Client: A tyrosine on one helix of my target, phosphopantetheine adenylyltransferase, has minibinder side chains gathered all around it.

The target is: MRALFPGSFDPVTQGHEDILRRAALLFDEVVVCVMSNPNKTGRHPVTERLDRLRAAAQDLANVTVDSHTGGLLIDYCRRAGIDVVVRGVRGVADLDYEMPMARMNHELAGVETLFIAADPALAHVSSTLVTAMGQR

The starting binder is: MSLPVQVFILVNQFLGAKDPGERRRLKKELLATLDAGMAELEAAGPEEIDPDHKAAALYHYRKLTIQTRLQQ

Folding the sequences together gives this model.
């Protein structure tokens, strides 16, 4: 079974790395994919995000790092043979925004979404904190 | 009812609608609710919503908007 871990990863956080490692234990293959919008500049270049993910995945033999510029997640899933999308969830508020997308992806493409509960010890090391340390 | 809950309800109603007229009406309502949800998120300060959560929510709503516009 092949899983997709999609996100902006802008930047990659300890929380992202934890979810990726746990997904790699659950599935035969995991693709971690930077999803970028060509109409919006991120905080970090996609190449730097990919390099950070490659470093985080260097000891994970079943992880592939990729990027997808523009387009829909479900189109990527069809091309890459993705069975399951993995999302990290930090709390109930995340589910309010994750559930409509999961419902749409399943209806349109038959893609299942698996939610992994984030480790609360890593929740306070947010993308905002990492960005502040790196850019401010 | 919160805008995220309204979006979820409208997504389910839209995806289940078989009548073309009802489906077009629901599509329009869903797109309008997504626009309102994104405007509310953009206006929210850090005391109202965690910045990382805000960024993730905006990303999801932008993608939902694109997916919804592409459906008949």
């Amino acid at each position: 079974m092949r899983a997709l871990f999609p996100g902006s990863f802008d930047p990659v956080t300890q929380g992202h790395e934890d979810i990726l490692r746990r997904a790699a234990l659950l599935f035969d293959e995991v693709v971690v994919c930077v999803m970028s919008n060509p109409n919006k500049t991120g905080r970090h270049p996609v190449t730097e995000r990919l390099d950070r993910l490659r470093a985080a995945a260097q000891d994970l033999a079943n992880v592939t790092v990729d990027s997808h510029t523009g387009g829909l997640l479900i189109d990527y899933c069809r091309r890459a043979g993705i069975d399951v999308v993995v999302r990290g969830v930090r709390g109930v508020a995340d589910l309010d925004y994750e559930m409509p997308m999961a419902r749409m992806n399943h209806e349109l493409a038959g893609v299942e979404t698996l939610f992994i509960a984030a480790d609360p010890a890593l929740a306070h090391v947010s993308s905002t904190l990492v960005t502040a340390m790196g850019q401010r | 009812m919160s805008l995220p809950v309204q979006v979820f309800i409208l997504v389910n109603q839209f995806l289940g609608a078989k009548d073309p007229g009802e489906r077009r009406r629901l599509k329009k309502e869903l797109l309008a609710t997504l626009d309102a949800g994104m405007a509310e998120l953009e206006a929210a300060g850090p005391e109202e919503i965690d910045p990382d959560h805000k960024a993730a929510a905006l990303y999801h709503y932008r993608k939902l908007t694109i997916q919804t516009r592409l459906q008949q």

How do they meet?

Consultant: That tyrosine is target Y97. Binder helices 1 and 3 cover it and a hydrophobic stretch formed by target P100, M101 and M104. All structures and changes in binding here come from computation, not measurement. I use "position" for the binder, and names such as Y97 for the target unless I say otherwise.

Client: What does K to Q at position 63 do?

Consultant: Predicted binding is greatly improved. The lysine, on helix 3, only rests against M101. Glutamine keeps that contact, adds L72 and hydrogen-bonds to the backbone of G71 and L73. A neutral amide probably suits this mix of exposed backbone and hydrophobic side chains. This mutant becomes the best design so far.

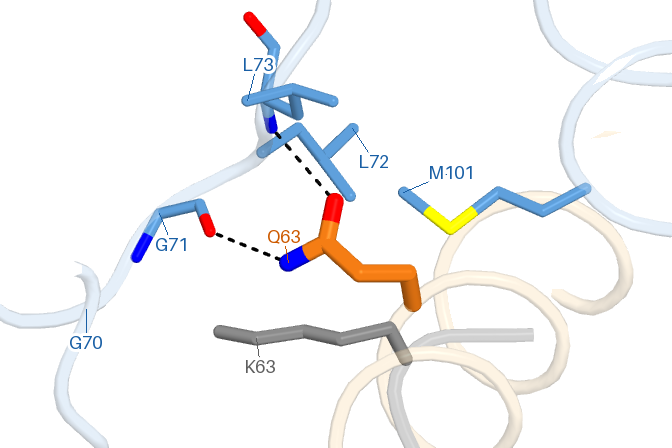
K to Q at position 63 near G71, L72, L73 and M101, with the old side chain gray, the new one orange and target residues blue. In every panel, a dashed line is a polar contact in that particular model; the text counts only contacts that most of the models share.

Client: Building on that, what about H to P at position 60?

Consultant: It reduces predicted binding. Histidine hydrogen-bonds to E98, whereas proline just sits against Y97 and M101. Proline also lacks a backbone amide hydrogen, so it may strain helix 3.

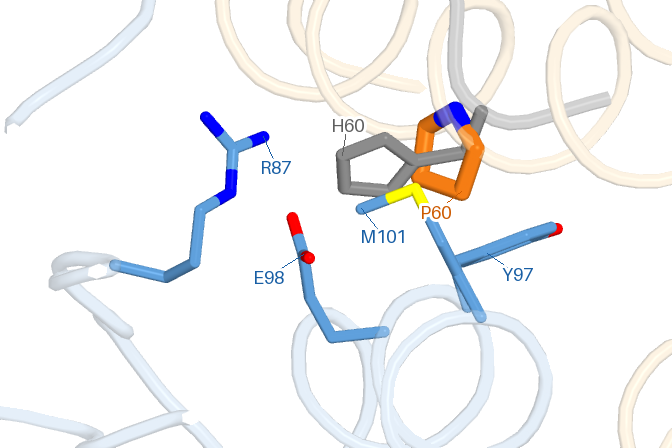
H to P at position 60, with target Y97, E98 and M101.

Client: And Y to W at position 59 with Q to N at position 63?

Consultant: Predicted binding is sharply reduced. Tryptophan keeps the tyrosine's contact with M35 and adds P6 and L73, but the shorter asparagine misses the backbone bonds to G71 and L73. Either the added bulk or the lost bonds could be responsible.

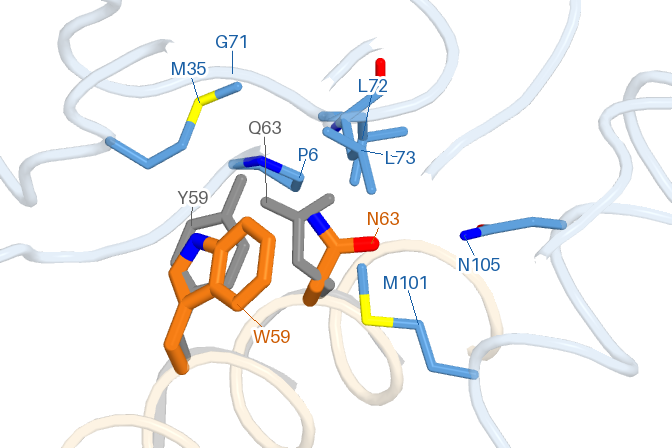
Y to W at position 59 and Q to N at position 63, with target M35, G71 and L73.

Client: Suppose we take P to Y at position 51 and H to Y at position 53?

Consultant: That pair reduces predicted binding. Position 51 hardly reaches the target with either residue. The tyrosine at position 53 stays against D94 and Y97 and bonds to E98, but the binder shifts and its H60 loses its own bond to E98. The rearrangement may cost more than it gains.

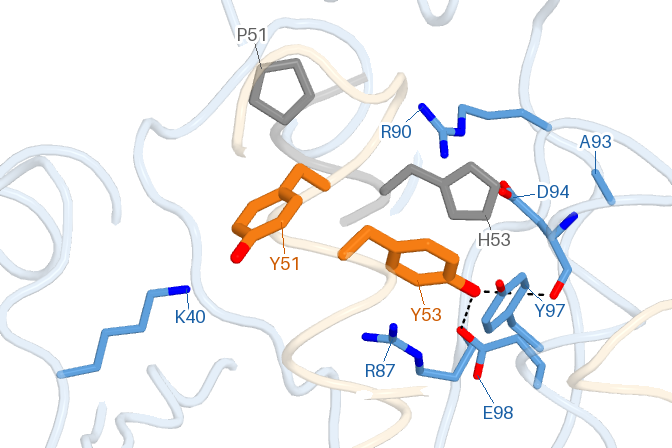
P to Y at position 51 and H to Y at position 53, with target K40, D94, Y97 and E98.

Client: How about D to S at position 52 with Q to G at position 67?

Consultant: The reduction in predicted binding is large. Serine trades the aspartate's hydrogen bond with H16 for a backbone bond to S127. Glycine gives up the glutamine's bond to N105 and most of its packing against L72, M104 and L108. Both ends of helix 3 plausibly suffer.

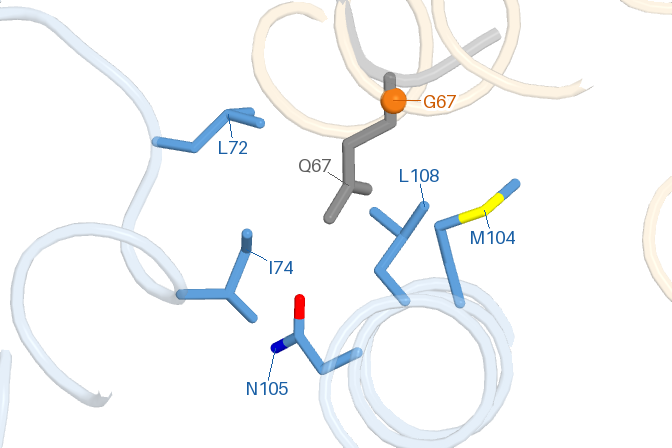
Q to G at position 67, with target L72, M104, N105 and L108.

Client: What happens with N to D at position 12?

Consultant: Predicted binding is essentially unchanged. On helix 1, a hydrogen bond to R103 becomes a salt bridge. The cost of taking water away from the charge may offset the attraction, and asparagine stays.

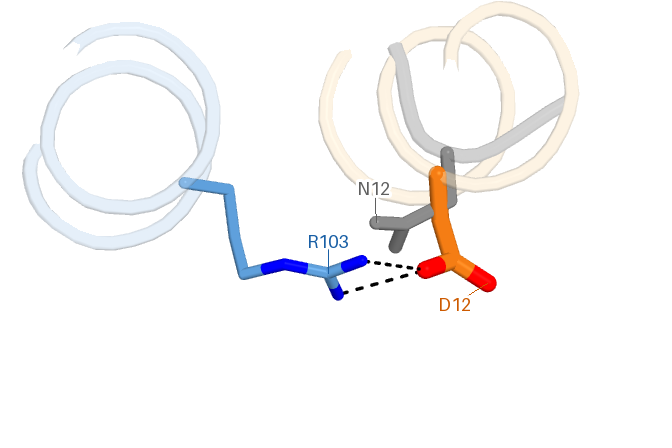
N to D at position 12, with target R103.

Client: And F to Y at position 8 plus E to W at position 42?

Consultant: Together they greatly reduce predicted binding. Phenylalanine lies against M99 and P100, while tyrosine meets R103 instead, perhaps because its hydroxyl fits that nonpolar spot poorly. Position 42, on helix 2, only grazes K40 either way, though it could share the blame.

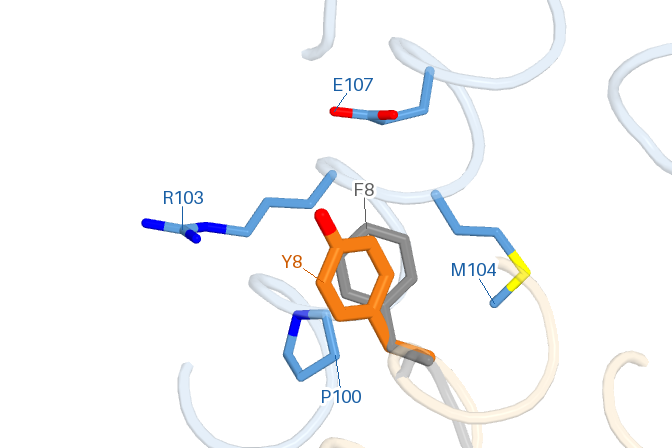
F to Y at position 8, with the old binder overlaid on the new pose near target P100 and R103.

Client: What of H to E at position 53 with Q to W at position 63?

Consultant: Predicted binding is much reduced. Glutamate abandons the histidine's contacts with A93, D94 and Y97. Tryptophan retains L72 but loses M101 and the backbone bonds, and binder L64 also comes off M101. An acid near D94 and a bulky ring beside the target loop could both hurt.

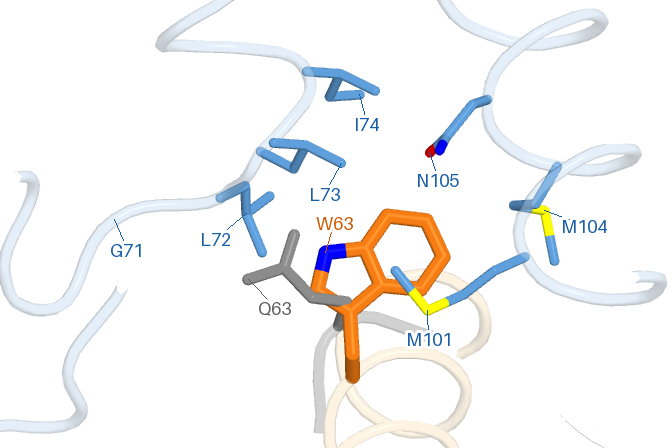
Q to W at position 63, with target G71, L72, L73 and M101.

Client: How does F to G at position 8 fare with A to H at position 57?

Consultant: This mutant improves predicted binding, though the contacts don't explain why. Glycine loses nearly all the packing at M99 and P100, and histidine touches Y97 as alanine does. Elsewhere, binder D52 gains a bond to S8, and binder H53 moves from D94 and Y97 to R90. Both substitutions join the best design so far.

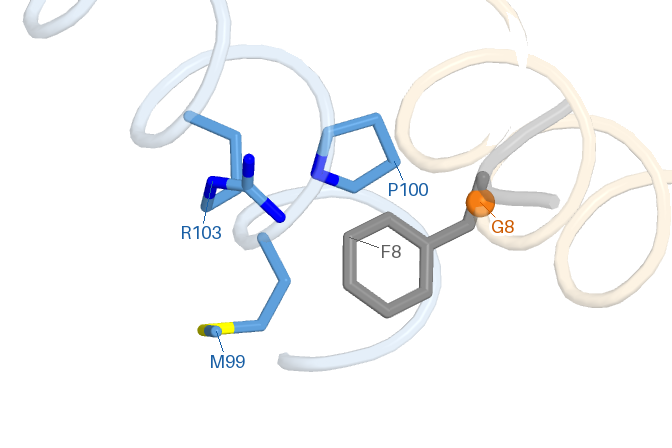
F to G at position 8, with target M99, P100 and R103.

Client: What about Q to N at position 63 by itself?

Consultant: Predicted binding is about the same, so glutamine stays. Here asparagine loses the bond to G71 but still reaches the L73 backbone and touches L72 and M101. That casts suspicion on the tryptophan at position 59 in the earlier pair, although the surrounding design differs.

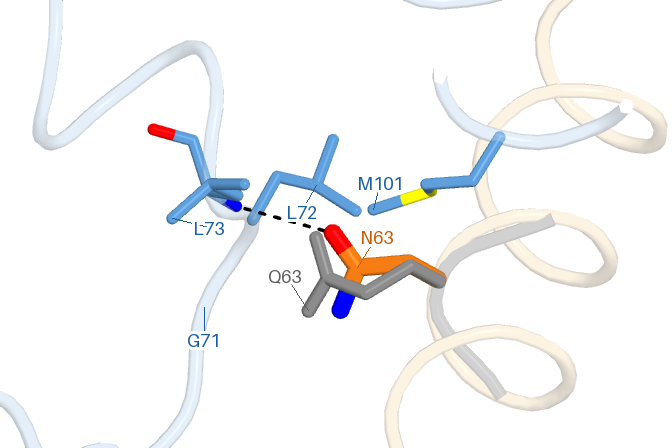
Q to N at position 63, with target G71, L72, L73 and M101.

Client: And I to T at position 49 with D to T at position 52?

Consultant: Predicted binding is reduced. Position 49, in a loop, has no lasting contact before or after. At position 52, aspartate bonds to S8 and H16, while threonine merely brushes H16, which seems the likelier cause.

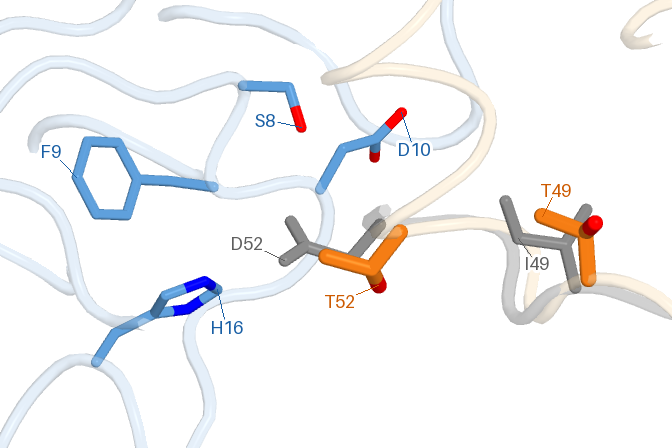
I to T at position 49 and D to T at position 52, with target S8 and H16.

Client: What comes of A to D at position 56 and H to N at position 60?

Consultant: They improve predicted binding. Where alanine scarcely reaches R87, aspartate forms a salt bridge with it and bonds to the side chain and backbone of S8. Asparagine keeps the histidine's M101 contact and adds bonds to E98 and the Y97 backbone. Both appear to satisfy available polar partners, and both enter the best design so far.

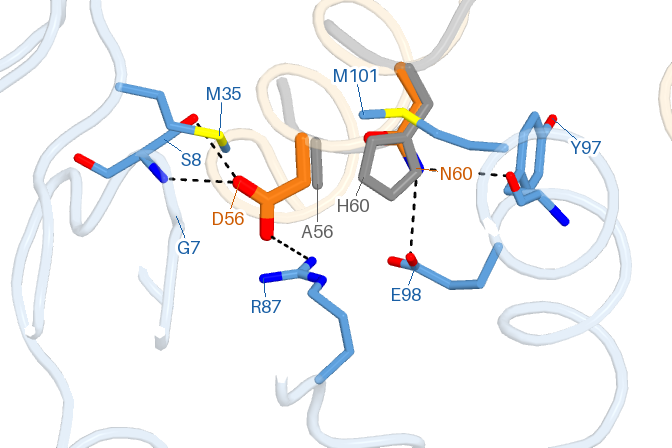
A to D at position 56 and H to N at position 60, with target S8, R87, Y97 and E98.

Client: Does Q to L at position 67 matter?

Consultant: It leaves predicted binding roughly unchanged. Leucine loses the bond to N105 but covers L72, M104 and L108 as glutamine does, suggesting that packing matters more here than the hydrogen bond. Glutamine is retained.

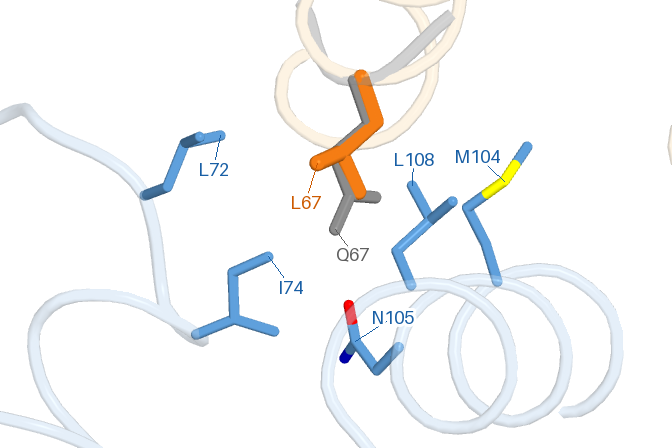
Q to L at position 67, with target L72, M104, N105 and L108.

Client: And L to M at position 41 with R to Y at position 62?

Consultant: Predicted binding is strongly reduced. Leucine touches Y97 and arginine touches N37, but neither replacement holds a contact. The binder shifts, and its D52 loses bonds to the F9 and D10 backbone. Removing the positive charge near K40 apparently cannot compensate.

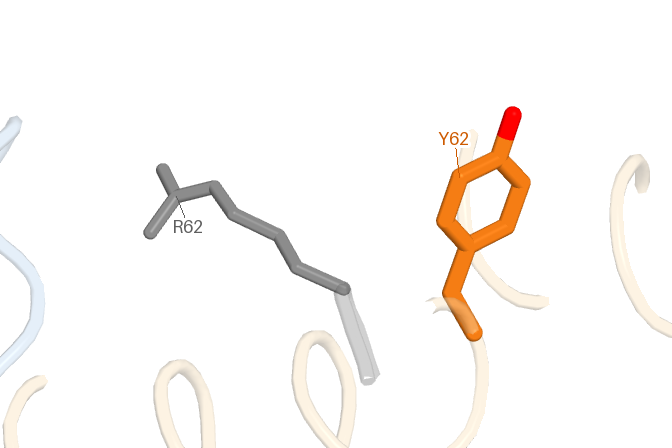
R to Y at position 62, with the old binder overlaid on the new pose.

Client: How about P to H at position 46 with D to T at position 52?

Consultant: This greatly reduces predicted binding. Histidine bonds to R43 from a loop where proline hardly meets the target. Threonine, however, loses the bonds to F9, D10, H16 and S127, and binder D56 lets go of S8. The aspartate at position 52 may anchor that whole network.

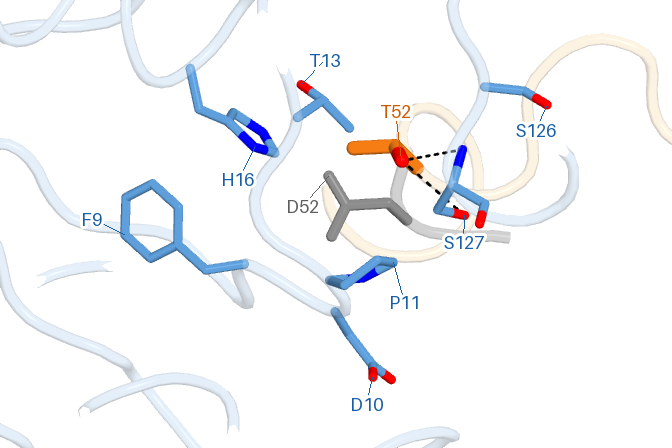
D to T at position 52, with target F9, D10, H16 and S127.

Client: What about E to D at position 42 and L to M at position 64?

Consultant: There is no appreciable change in predicted binding. Either acid forms a salt bridge with K40, and either hydrophobic side chain fits against P100, M101 and M104. The chemistry is preserved, and neither substitution is kept.

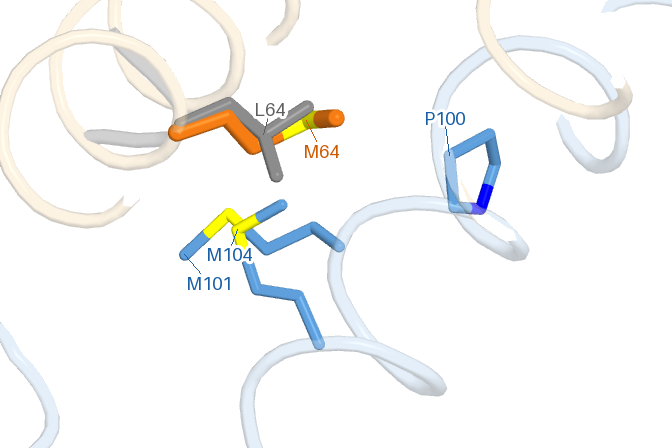
L to M at position 64, with target P100, M101 and M104.

Client: And N to H at position 60 with Q to I at position 71?

Consultant: Predicted binding holds about level, so neither is adopted. Histidine keeps M101 but drops the bonds to Y97 and E98, while isoleucine adds M104 to the glutamine's L108 contact. This hints that binder D56 drives the earlier gain, unless isoleucine is masking a loss.

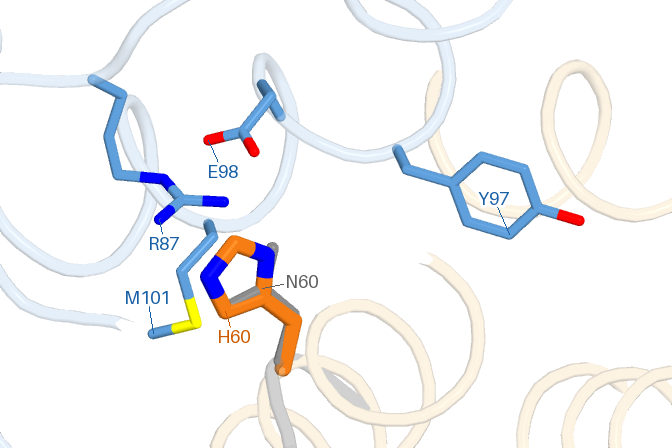
N to H at position 60, with target Y97, E98 and M101.

Client: What does Q to W at position 67 give?

Consultant: Reduced predicted binding. Tryptophan keeps M104 and L108 but loses L72 and N105, while binder L15 comes off M104 and binder Q71 off L108. Since leucine is tolerated here, the ring is probably too bulky.

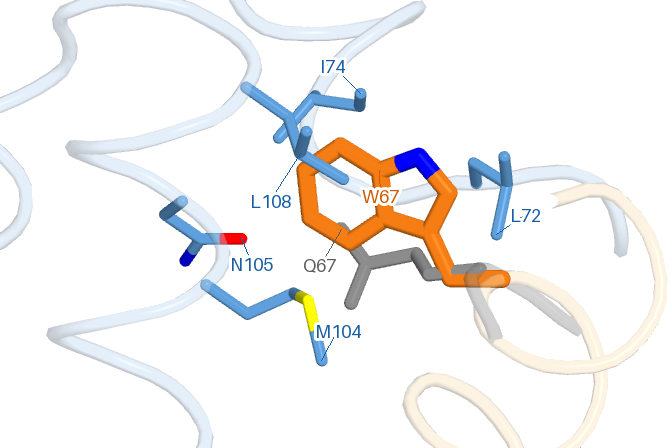
Q to W at position 67, with target L72, M104, N105 and L108.

Client: And D to L at position 50 with Q to Y at position 63?

Consultant: Predicted binding is reduced for this mutant. Leucine cannot make the aspartate's hydrogen bonds to S127. Tyrosine packs more widely and bonds to N105, but forfeits the backbone bonds to G71 and L73. The extra packing seemingly fails to repay those polar losses.

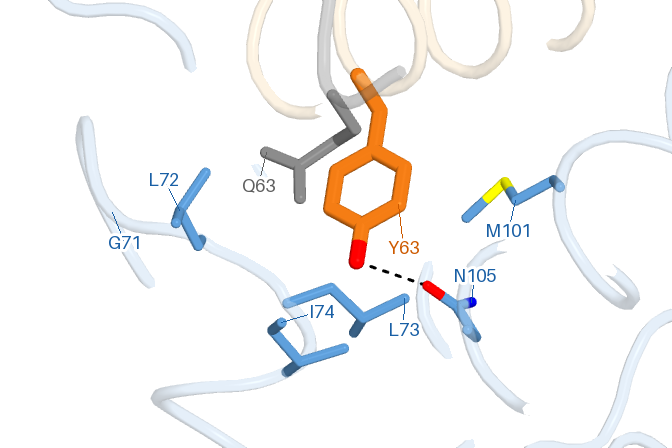
Q to Y at position 63, with target G71, L73, M101 and N105.

Client: Which design comes out best overall?

Consultant: The binder carrying G8, D56, H57, N60 and Q63. Its predicted binding is greatly improved over the start, and its interface is modelled with confidence.

Its sequence is: MSLPVQVGILVNQFLGAKDPGERRRLKKELLATLDAGMAELEAAGPEEIDPDHKADHLYNYRQLTIQTRLQQ

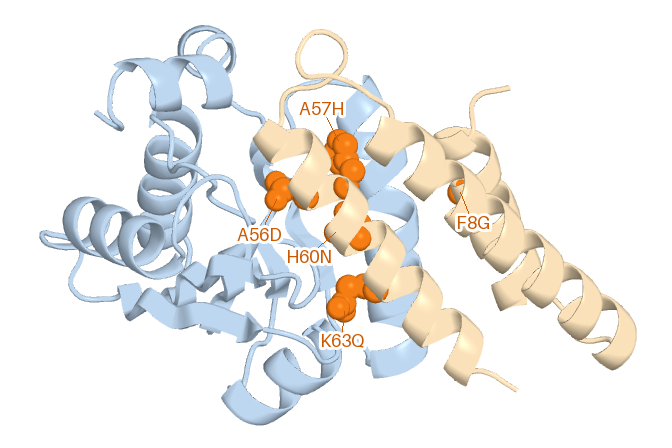
The final complex, with the target pale blue, the binder pale orange and side chains that differ from the start as orange spheres.

Client: So what does this target want from a binder?

Consultant: The predictions favor a helix 3 that begins polar and ends in hydrophobic packing. Aspartates at positions 50, 52 and 56 engage target S127, H16, R87 and the loop from S8 to D10, though the evidence comes from paired substitutions. Position 63 does best with an amide that reaches the target backbone around L73, and position 60 accepts asparagine or histidine.

Leucine or methionine at position 64 and glutamine or leucine at position 67 cover the patch around M104, with helix 1 alongside. Binder P4, L41, H57 and Y61 surround target Y97.

The predictions argue against proline at position 60, lysine at position 63 and tryptophan at position 67. Less directly, the paired mutants warn against replacing the aspartate at position 52, putting aromatic rings at position 63 or tryptophan at position 59, and cutting position 67 back to glycine.